The binder covers a surface of the Bacteroidota transcriptional regulator MraZ in which hydrophobic side chains from several helices lie beside two loops and a scatter of charged residues.

Target sequence: MFVGEYIVKLDAKGRIAFPSGLKKQIPAEDLEKPFVVKKDIYEPCLILYPEQEWDTHMSIMKRKLNPFNRVHARIIRDYHRDSARLPFDGSFRLLIPKKLLDDVNIDKEMVLAGQEGKIEIWSKEEYDKQRMDQEVFAKNIEEILGNDTNFYE

The starting design is a three-helix minibinder of 63 residues: QSEEEDERQEEAVAQIIAQAPDTGNPELLKRAIRIVRRKKSPRARNLEVQAEIALLELQLAQQ

Predicted structure:
Amino acid sequence: MFVGEYIVKLDAKGRIAFPSGLKKQIPAEDLEKPFVVKKDIYEPCLILYPEQEWDTHMSIMKRKLNPFNRVHARIIRDYHRDSARLPFDGSFRLLIPKKLLDDVNIDKEMVLAGQEGKIEIWSKEEYDKQRMDQEVFAKNIEEILGNDTNFYE
Amino acid sequence: QSEEEDERQEEAVAQIIAQAPDTGNPELLKRAIRIVRRKKSPRARNLEVQAEIALLELQLAQQ
């Protein structure tokens, strides 16, 4: 669903204008729905989910977690703590919490990168690093895993 | 790019997840998440969540 890379800047109030190229990729029935922003669990980026995509992601997680497992209960609590619901304002802008921007070292300028059902938010420096590394890893994943994994027939 | 290539990458990610308790290697799980996040299949969506859970389990075990 979401494709493309967009550079955006924070305005004086700490909001971003949602890029028109990404807005055009939102189904008309979803334009009024909020997004959920979450700090990624490991990458130095934020993930921006349409509300429906967030609900699907959480539904899958709930099915895979064991409710009698203390570790899993903590996972769910921590997962929600690092997220925030972001309604659009009247000018189709989002106010991203400053703590989340600070956690991923975004000062004024960021890259919004479409990733099918969601959008990643990166500092420019980190975006360039991860793109190169991930392309190499994806091509060589079998060799990284070692013996007995057949990447090709 | 191809459906066959996607399926092979998804299978490799499934193996990384299965081996995570034995390898204890969070870097493989992090890379696996990046691969499946770019894919649209229902399997890739499930693998992403599985890999995230496995990574969080490793992180908490190291506490």

Its third helix runs along the target helices that carry His57, Ile60, Lys64 and Ile75. Its second helix meets the target loop from Asp40 to Glu43 and, together with the first, the target helix bearing Phe137, Ile141 and Leu145. All structures and binding outcomes here are computed predictions, with no experiment behind them. Each step alters the current lead, the best design up to that point.

Step 1 makes R45Q+L56F, which is predicted to reduce binding relative to the starting design. In helix 3, Gln45 offers only a hydrogen bond to target Glu53, where arginine forms a salt bridge. Phe56 keeps target Ile75 but trades Ile41 and Tyr79 for Val71 and Arg74. Either the lost charge or the bulkier ring could be responsible.

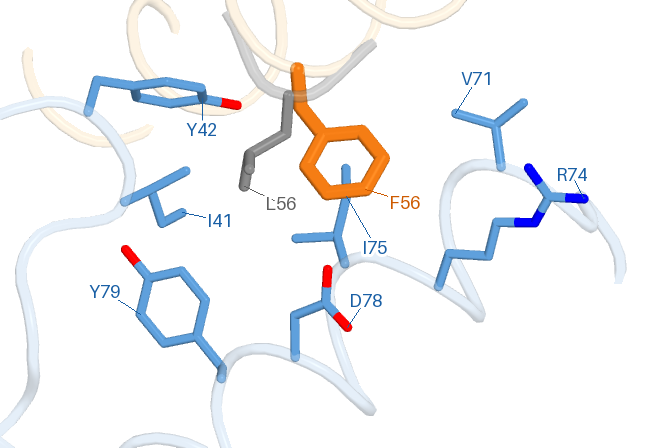
L56F, with the old side chain in gray, the new one in orange, and target residues including Ile41, Ile75 and Tyr79 in blue. In every panel, a dashed line is a polar contact in that particular model; the text follows the consensus of the predictions, so the two can differ.

Step 2 tries I33F+V49T+E52R, and next to the current lead this variant is expected to bind far worse. No reliable bound arrangement emerges, so only the old contacts offer clues. Binder Val49 sits against target His57, Ile60 and Met61, and binder Glu52 hydrogen-bonds to His57 and Tyr79. A polar threonine and a long, positive arginine may fit poorly there, though Phe33 could also contribute.

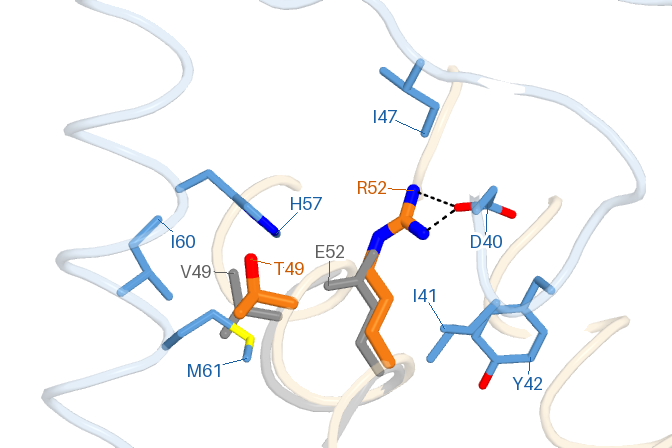
E52R and V49T near target Asp40, Ile41, His57, Ile60 and Met61.

Step 3 introduces R31A+N46E, and predicted binding is improved. In helix 3, Glu46 replaces a hydrogen bond to target Lys64 with salt bridges to both Arg63 and Lys64. In helix 2, Ala31 gives up the arginine's contacts with target Gln134 and Phe137. Placing an acid beside two basic residues is the likelier source of the gain, although the changes are not tested apart. Both are carried forward.

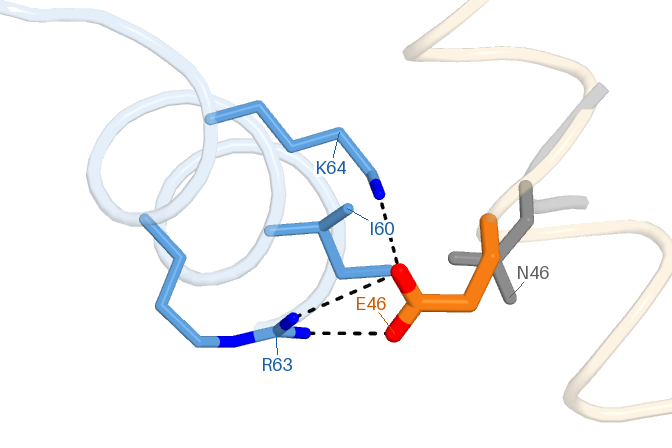
N46E beside target Ile60, Arg63 and Lys64.

For step 4, E46L+L56A, the prediction is weakened binding relative to the current lead. Leu46 still touches target Ile60 but cannot form either salt bridge. Ala56 reaches target Ile75 but not Ile41, which also loses contact with binder Glu52 and Leu55. Both charge pairing and hydrophobic packing appear to suffer.

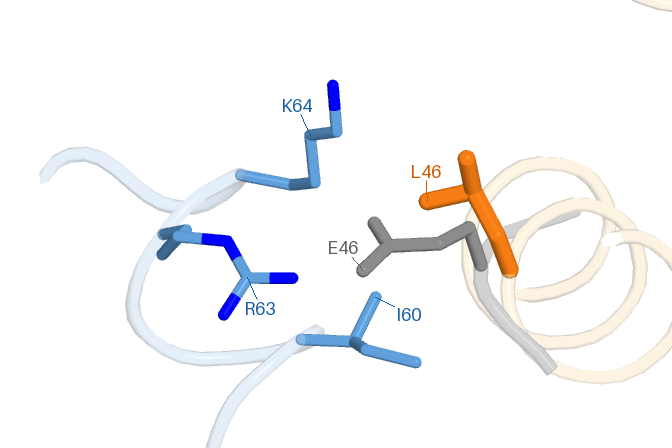
E46L with target Ile60, Arg63 and Lys64.

When step 5 introduces E46M+L55Q+E57D, the modelled complex is far weaker. All three changes lie in helix 3, and each removes something. Met46 loses the salt bridges, the polar Gln55 leaves target Ile41, and the shorter Asp57 no longer hydrogen-bonds to target His72. A new salt bridge from binder Lys30 to target Glu43 evidently does not compensate.

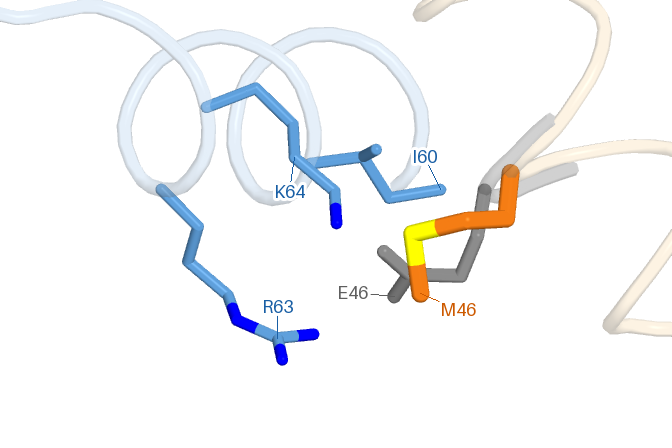
E46M next to target Ile60, Arg63 and Lys64.

Step 6, E11D+K30M, is a predicted upgrade to binding. Position 11 in helix 1 has no lasting target contact with either residue. In helix 2, Met30 lies against both Tyr42 and Glu43 of the target, whereas the lysine touches only Tyr42. Binder Leu56 also gains target Tyr79, and binder Gln59 hydrogen-bonds to the backbone of target Ile41. A neutral, flexible side chain plausibly seats this loop better. The variant becomes the current lead.

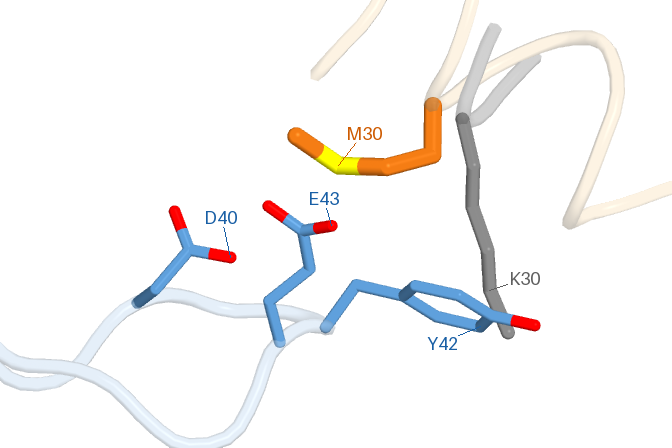
K30M at target Asp40, Tyr42 and Glu43.

Step 7 applies E48Y+V49Y+L56V, which is computed to reduce binding sharply. The binder can no longer be placed on the target with confidence. In the current lead, Glu48 pairs with target Lys118, Val49 nestles among target His57, Ile60 and Met61, and Leu56 spans target Ile41, Ile75 and Tyr79. Two large rings may crowd helix 3, while valine may be too short.

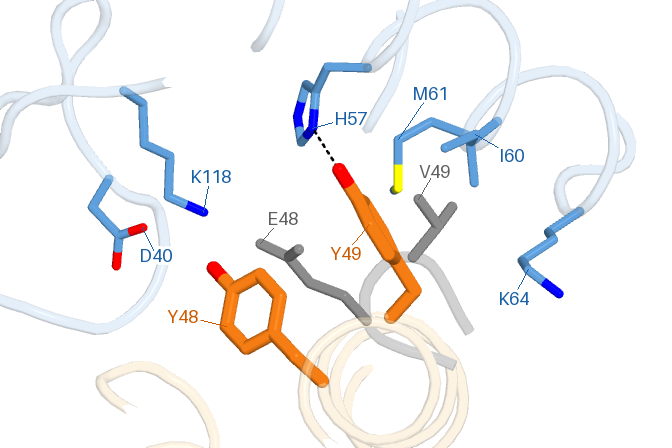
V49Y and E48Y near target His57, Ile60, Met61 and Lys118.

Step 8 tests L28I+R34H, a variant predicted to bind worse than the current lead. In helix 2, His34 stays on target Phe137 but lacks the arginine's salt bridge to Glu43, and binder Met30 and Gln59 each lose a contact with that same loop. Ile28 picks up target Ile144, apparently too little to offset the looser hold.

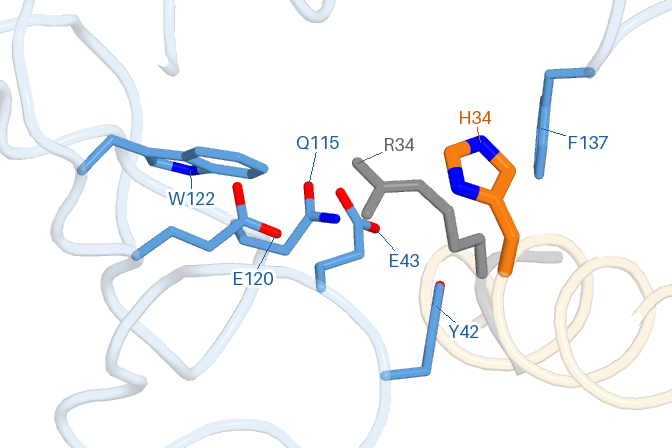
R34H among target Tyr42, Glu43, Glu120 and Phe137.

With M30R+R38M+R45T in step 9, predicted binding is impaired. Arg30 adds a salt bridge to target Glu43, but Thr45 forfeits the one to target Glu53 and rests on Ile60 instead. Binder position 38 only grazes the target before and after. The result suggests that the new ion pair is worth less than what these changes give up.

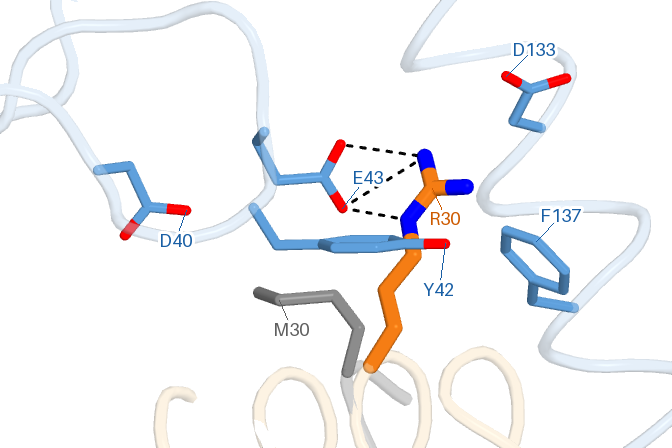
M30R near target Asp40, Tyr42, Glu43 and Phe137.

For step 10, R38F+E46R+L55N, the computed outcome is greatly weakened binding. Arg46 brings a positive charge toward target Arg63 and Lys64, removing both salt bridges and probably adding repulsion. Asn55, like glutamine earlier, keeps target Tyr42 but loses Ile41. Phe38 settles against target Gln115 without rescuing the design.

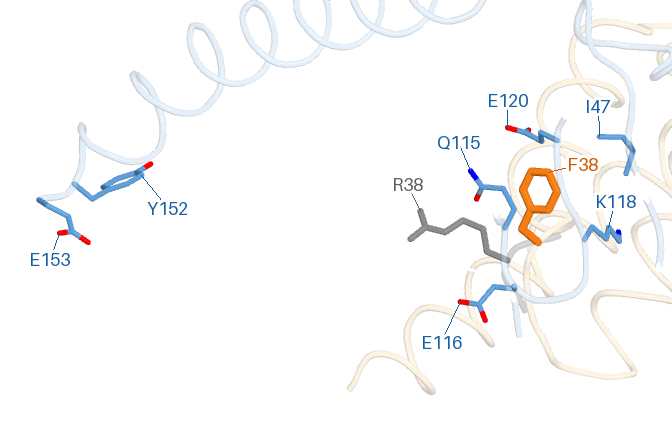
R38F beside target Gln115, Glu116 and Lys118.

When R45D+E46M is introduced in step 11, the complex is predicted to be much weaker. Asp45 sets an acid next to target Glu53, turning an attraction into a likely repulsion, although binder Lys40 now pairs with that glutamate. Met46 touches target Ile60 and Lys64 but has no charge to offer. These adjacent binder positions seem to need opposite charges, each complementing its own neighbours on the target.

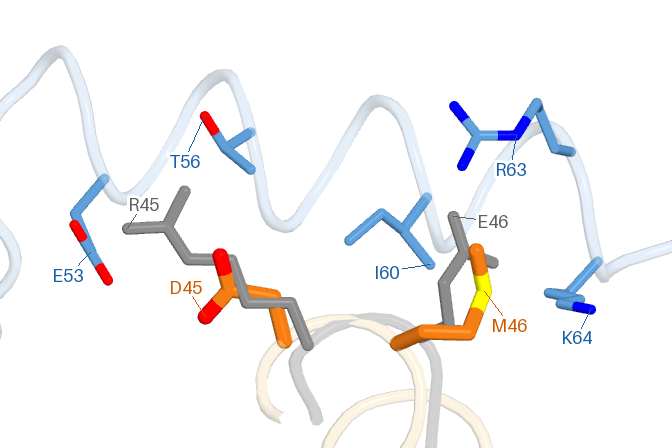
E46M and R45D with target Glu53, Ile60, Arg63 and Lys64.

Step 12, K39Q+K40P+L60I, amounts to an upgrade in predicted binding. In the loop before helix 3, Gln39 and Pro40 meet target Glu116 much as the lysines do, though proline may stiffen the turn. The binder's new Ile60 adds target Val71 to its contacts with Arg74 and Ile75, and binder Arg37 gains a salt bridge to target Glu120. No single change can be credited, and all three pass into the current lead.

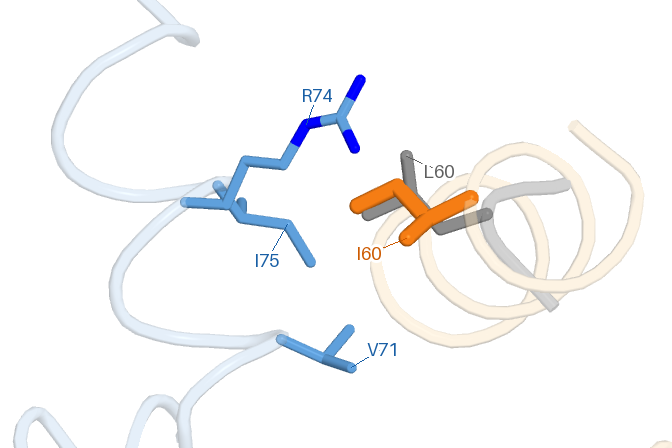
L60I against target Val71, Arg74 and Ile75.

Step 13 makes P26I+Q39L, which does essentially nothing to predicted binding. Ile26 in helix 2 rests on target Tyr42 just as proline does, and Leu39 only brushes target Glu116, like the glutamine. The extra hydrophobic bulk finds no new partner, and the current lead is retained.

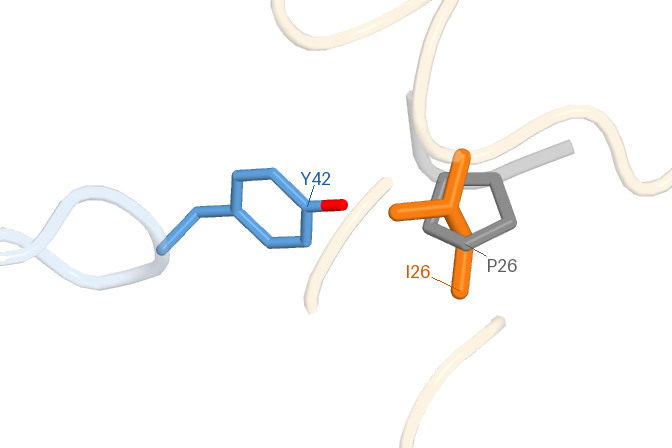
P26I next to target Tyr42.

Step 14 tries I16N+L55I+Q63L, and this variant is expected to bind about as well as the current lead. Ile55 preserves contact with target Ile41 and Tyr42, consistent with a need for a hydrophobic residue there. In helix 1, Asn16 shifts from target Ile141 and Leu145 to Ile144, while the terminal Leu63 drops a hydrogen bond to target Arg74. New packing by binder Gln9, Ala12 and Leu28 may balance these losses. The changes are not adopted.

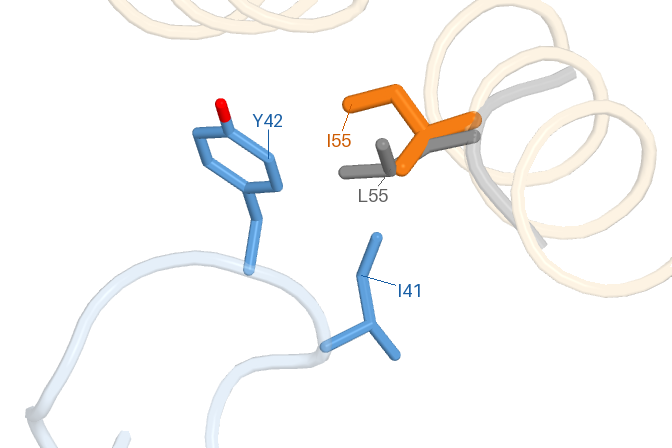
L55I beside target Ile41 and Tyr42.

With M30H+E57H in step 15, modelled binding is impaired. His30 adds a hydrogen bond to target Glu43 and a contact with Phe137, so its contacts do not explain the decline. The binder's new His57 turns to target Val71 and Ile75, abandoning the hydrogen bond to His72. That loss, also seen with aspartate, is a plausible cause.

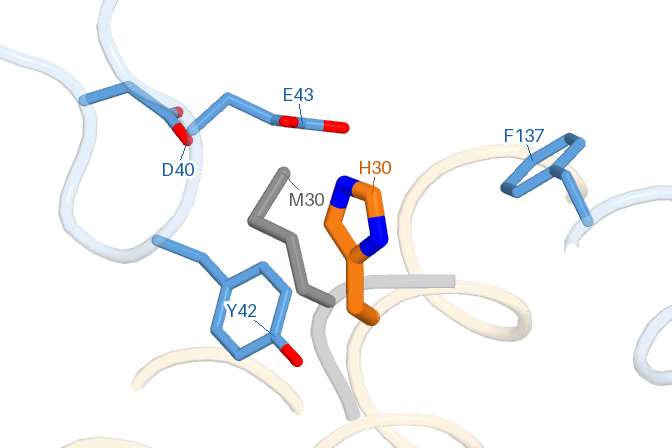
M30H among target Asp40, Tyr42, Glu43 and Phe137.

For step 16, R8Q+R34M+E48D, the prediction is severely weakened binding. Binder position 8 makes no stable target contact, and Asp48 retains the salt bridge to target Lys118. Met34 keeps target Gln134 and Phe137 but cannot pair with Glu43, which also slips away from binder Met30. This echoes R34H, although a cost from the shorter Asp48 cannot be excluded.

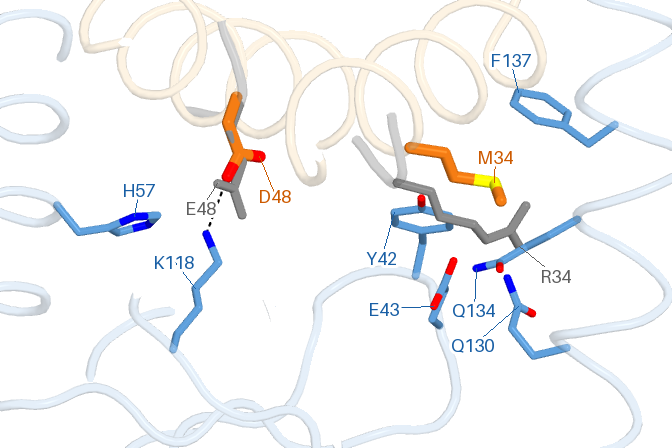
R34M and E48D near target Glu43, Lys118, Gln134 and Phe137.

When step 17 introduces I16M+I35A, the computed complex is weaker. Met16 stays on target Ile141 and exchanges Leu145 for Ile144, while Ala35 in helix 2 no longer reaches Ile141. Since binder position 16 accepts asparagine in step 14, the lost packing at position 35 is the more likely explanation.

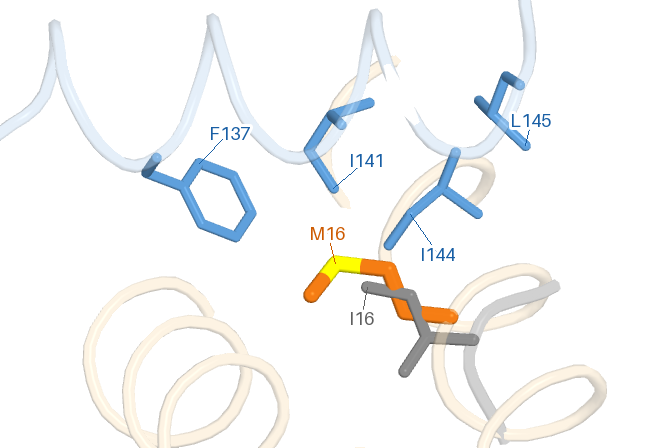
I16M with target Phe137, Ile141, Ile144 and Leu145.

Step 18, P26Q+M30K+E46N, is a predicted downgrade to binding. Gln26 loses touch with target Tyr42, and the other two changes restore starting residues. Lys30 gives up the contact with target Glu43, and Asn46 the salt bridges to target Arg63 and Lys64. This supports the earlier readings of Met30 and Glu46 without separating their effects.

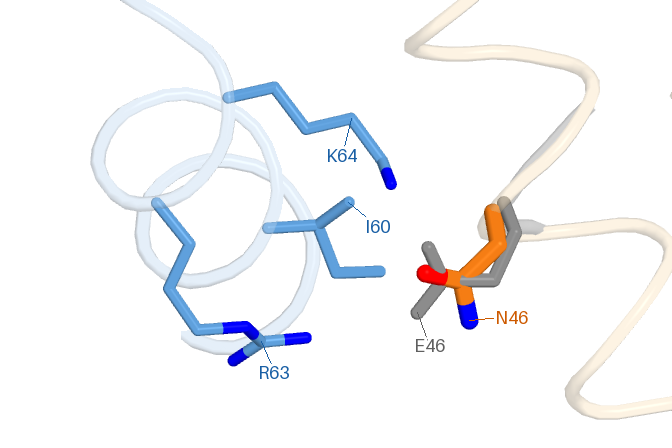
E46N facing target Ile60, Arg63 and Lys64.

The best design overall is the one from step 12, which combines R31A+N46E, E11D+K30M and K39Q+K40P+L60I. It is predicted to bind far better than the starting design, and its interface is modelled with confidence.

Final sequence: QSEEEDERQEDAVAQIIAQAPDTGNPELLMAAIRIVRRQPSPRARELEVQAEIALLELQIAQQ

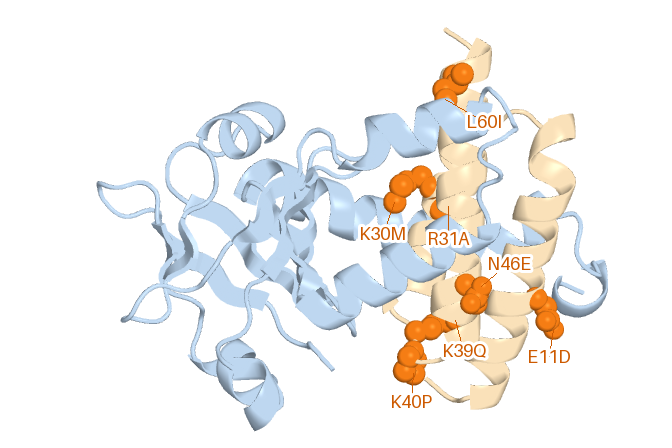
The whole final complex, with the target in pale blue, the binder in pale orange and side chains that differ from the start as orange spheres.

Because every step combines changes, the preferences of individual positions are inferences. The predictions favor a hydrophobic strip on binder helix 3: Val49 against target His57, Ile60 and Met61, leucine or isoleucine at 55 on target Ile41 and Tyr42, Leu56 between target Ile41, Ile75 and Tyr79, and an aliphatic residue such as isoleucine at 60 near target Val71. On helix 2, they favor Met30 against target Tyr42 and Glu43, and Ile35 against target Ile141.

Around this packing, they favor complementary polar groups: binder Glu46 for target Arg63 and Lys64, binder Arg45 for target Glu53, and binder Arg34 for target Glu43, with binder glutamates at 48, 52 and 57 facing target Lys118, His57 and His72, respectively. Binder positions 16, 39 and 63 appear more permissive. The changes to avoid, on these predictions, are neutralizing or reversing the paired charges, putting a polar residue at 55, and replacing the aliphatic residues at 35, 49 or 56 with ones of a different size or polarity.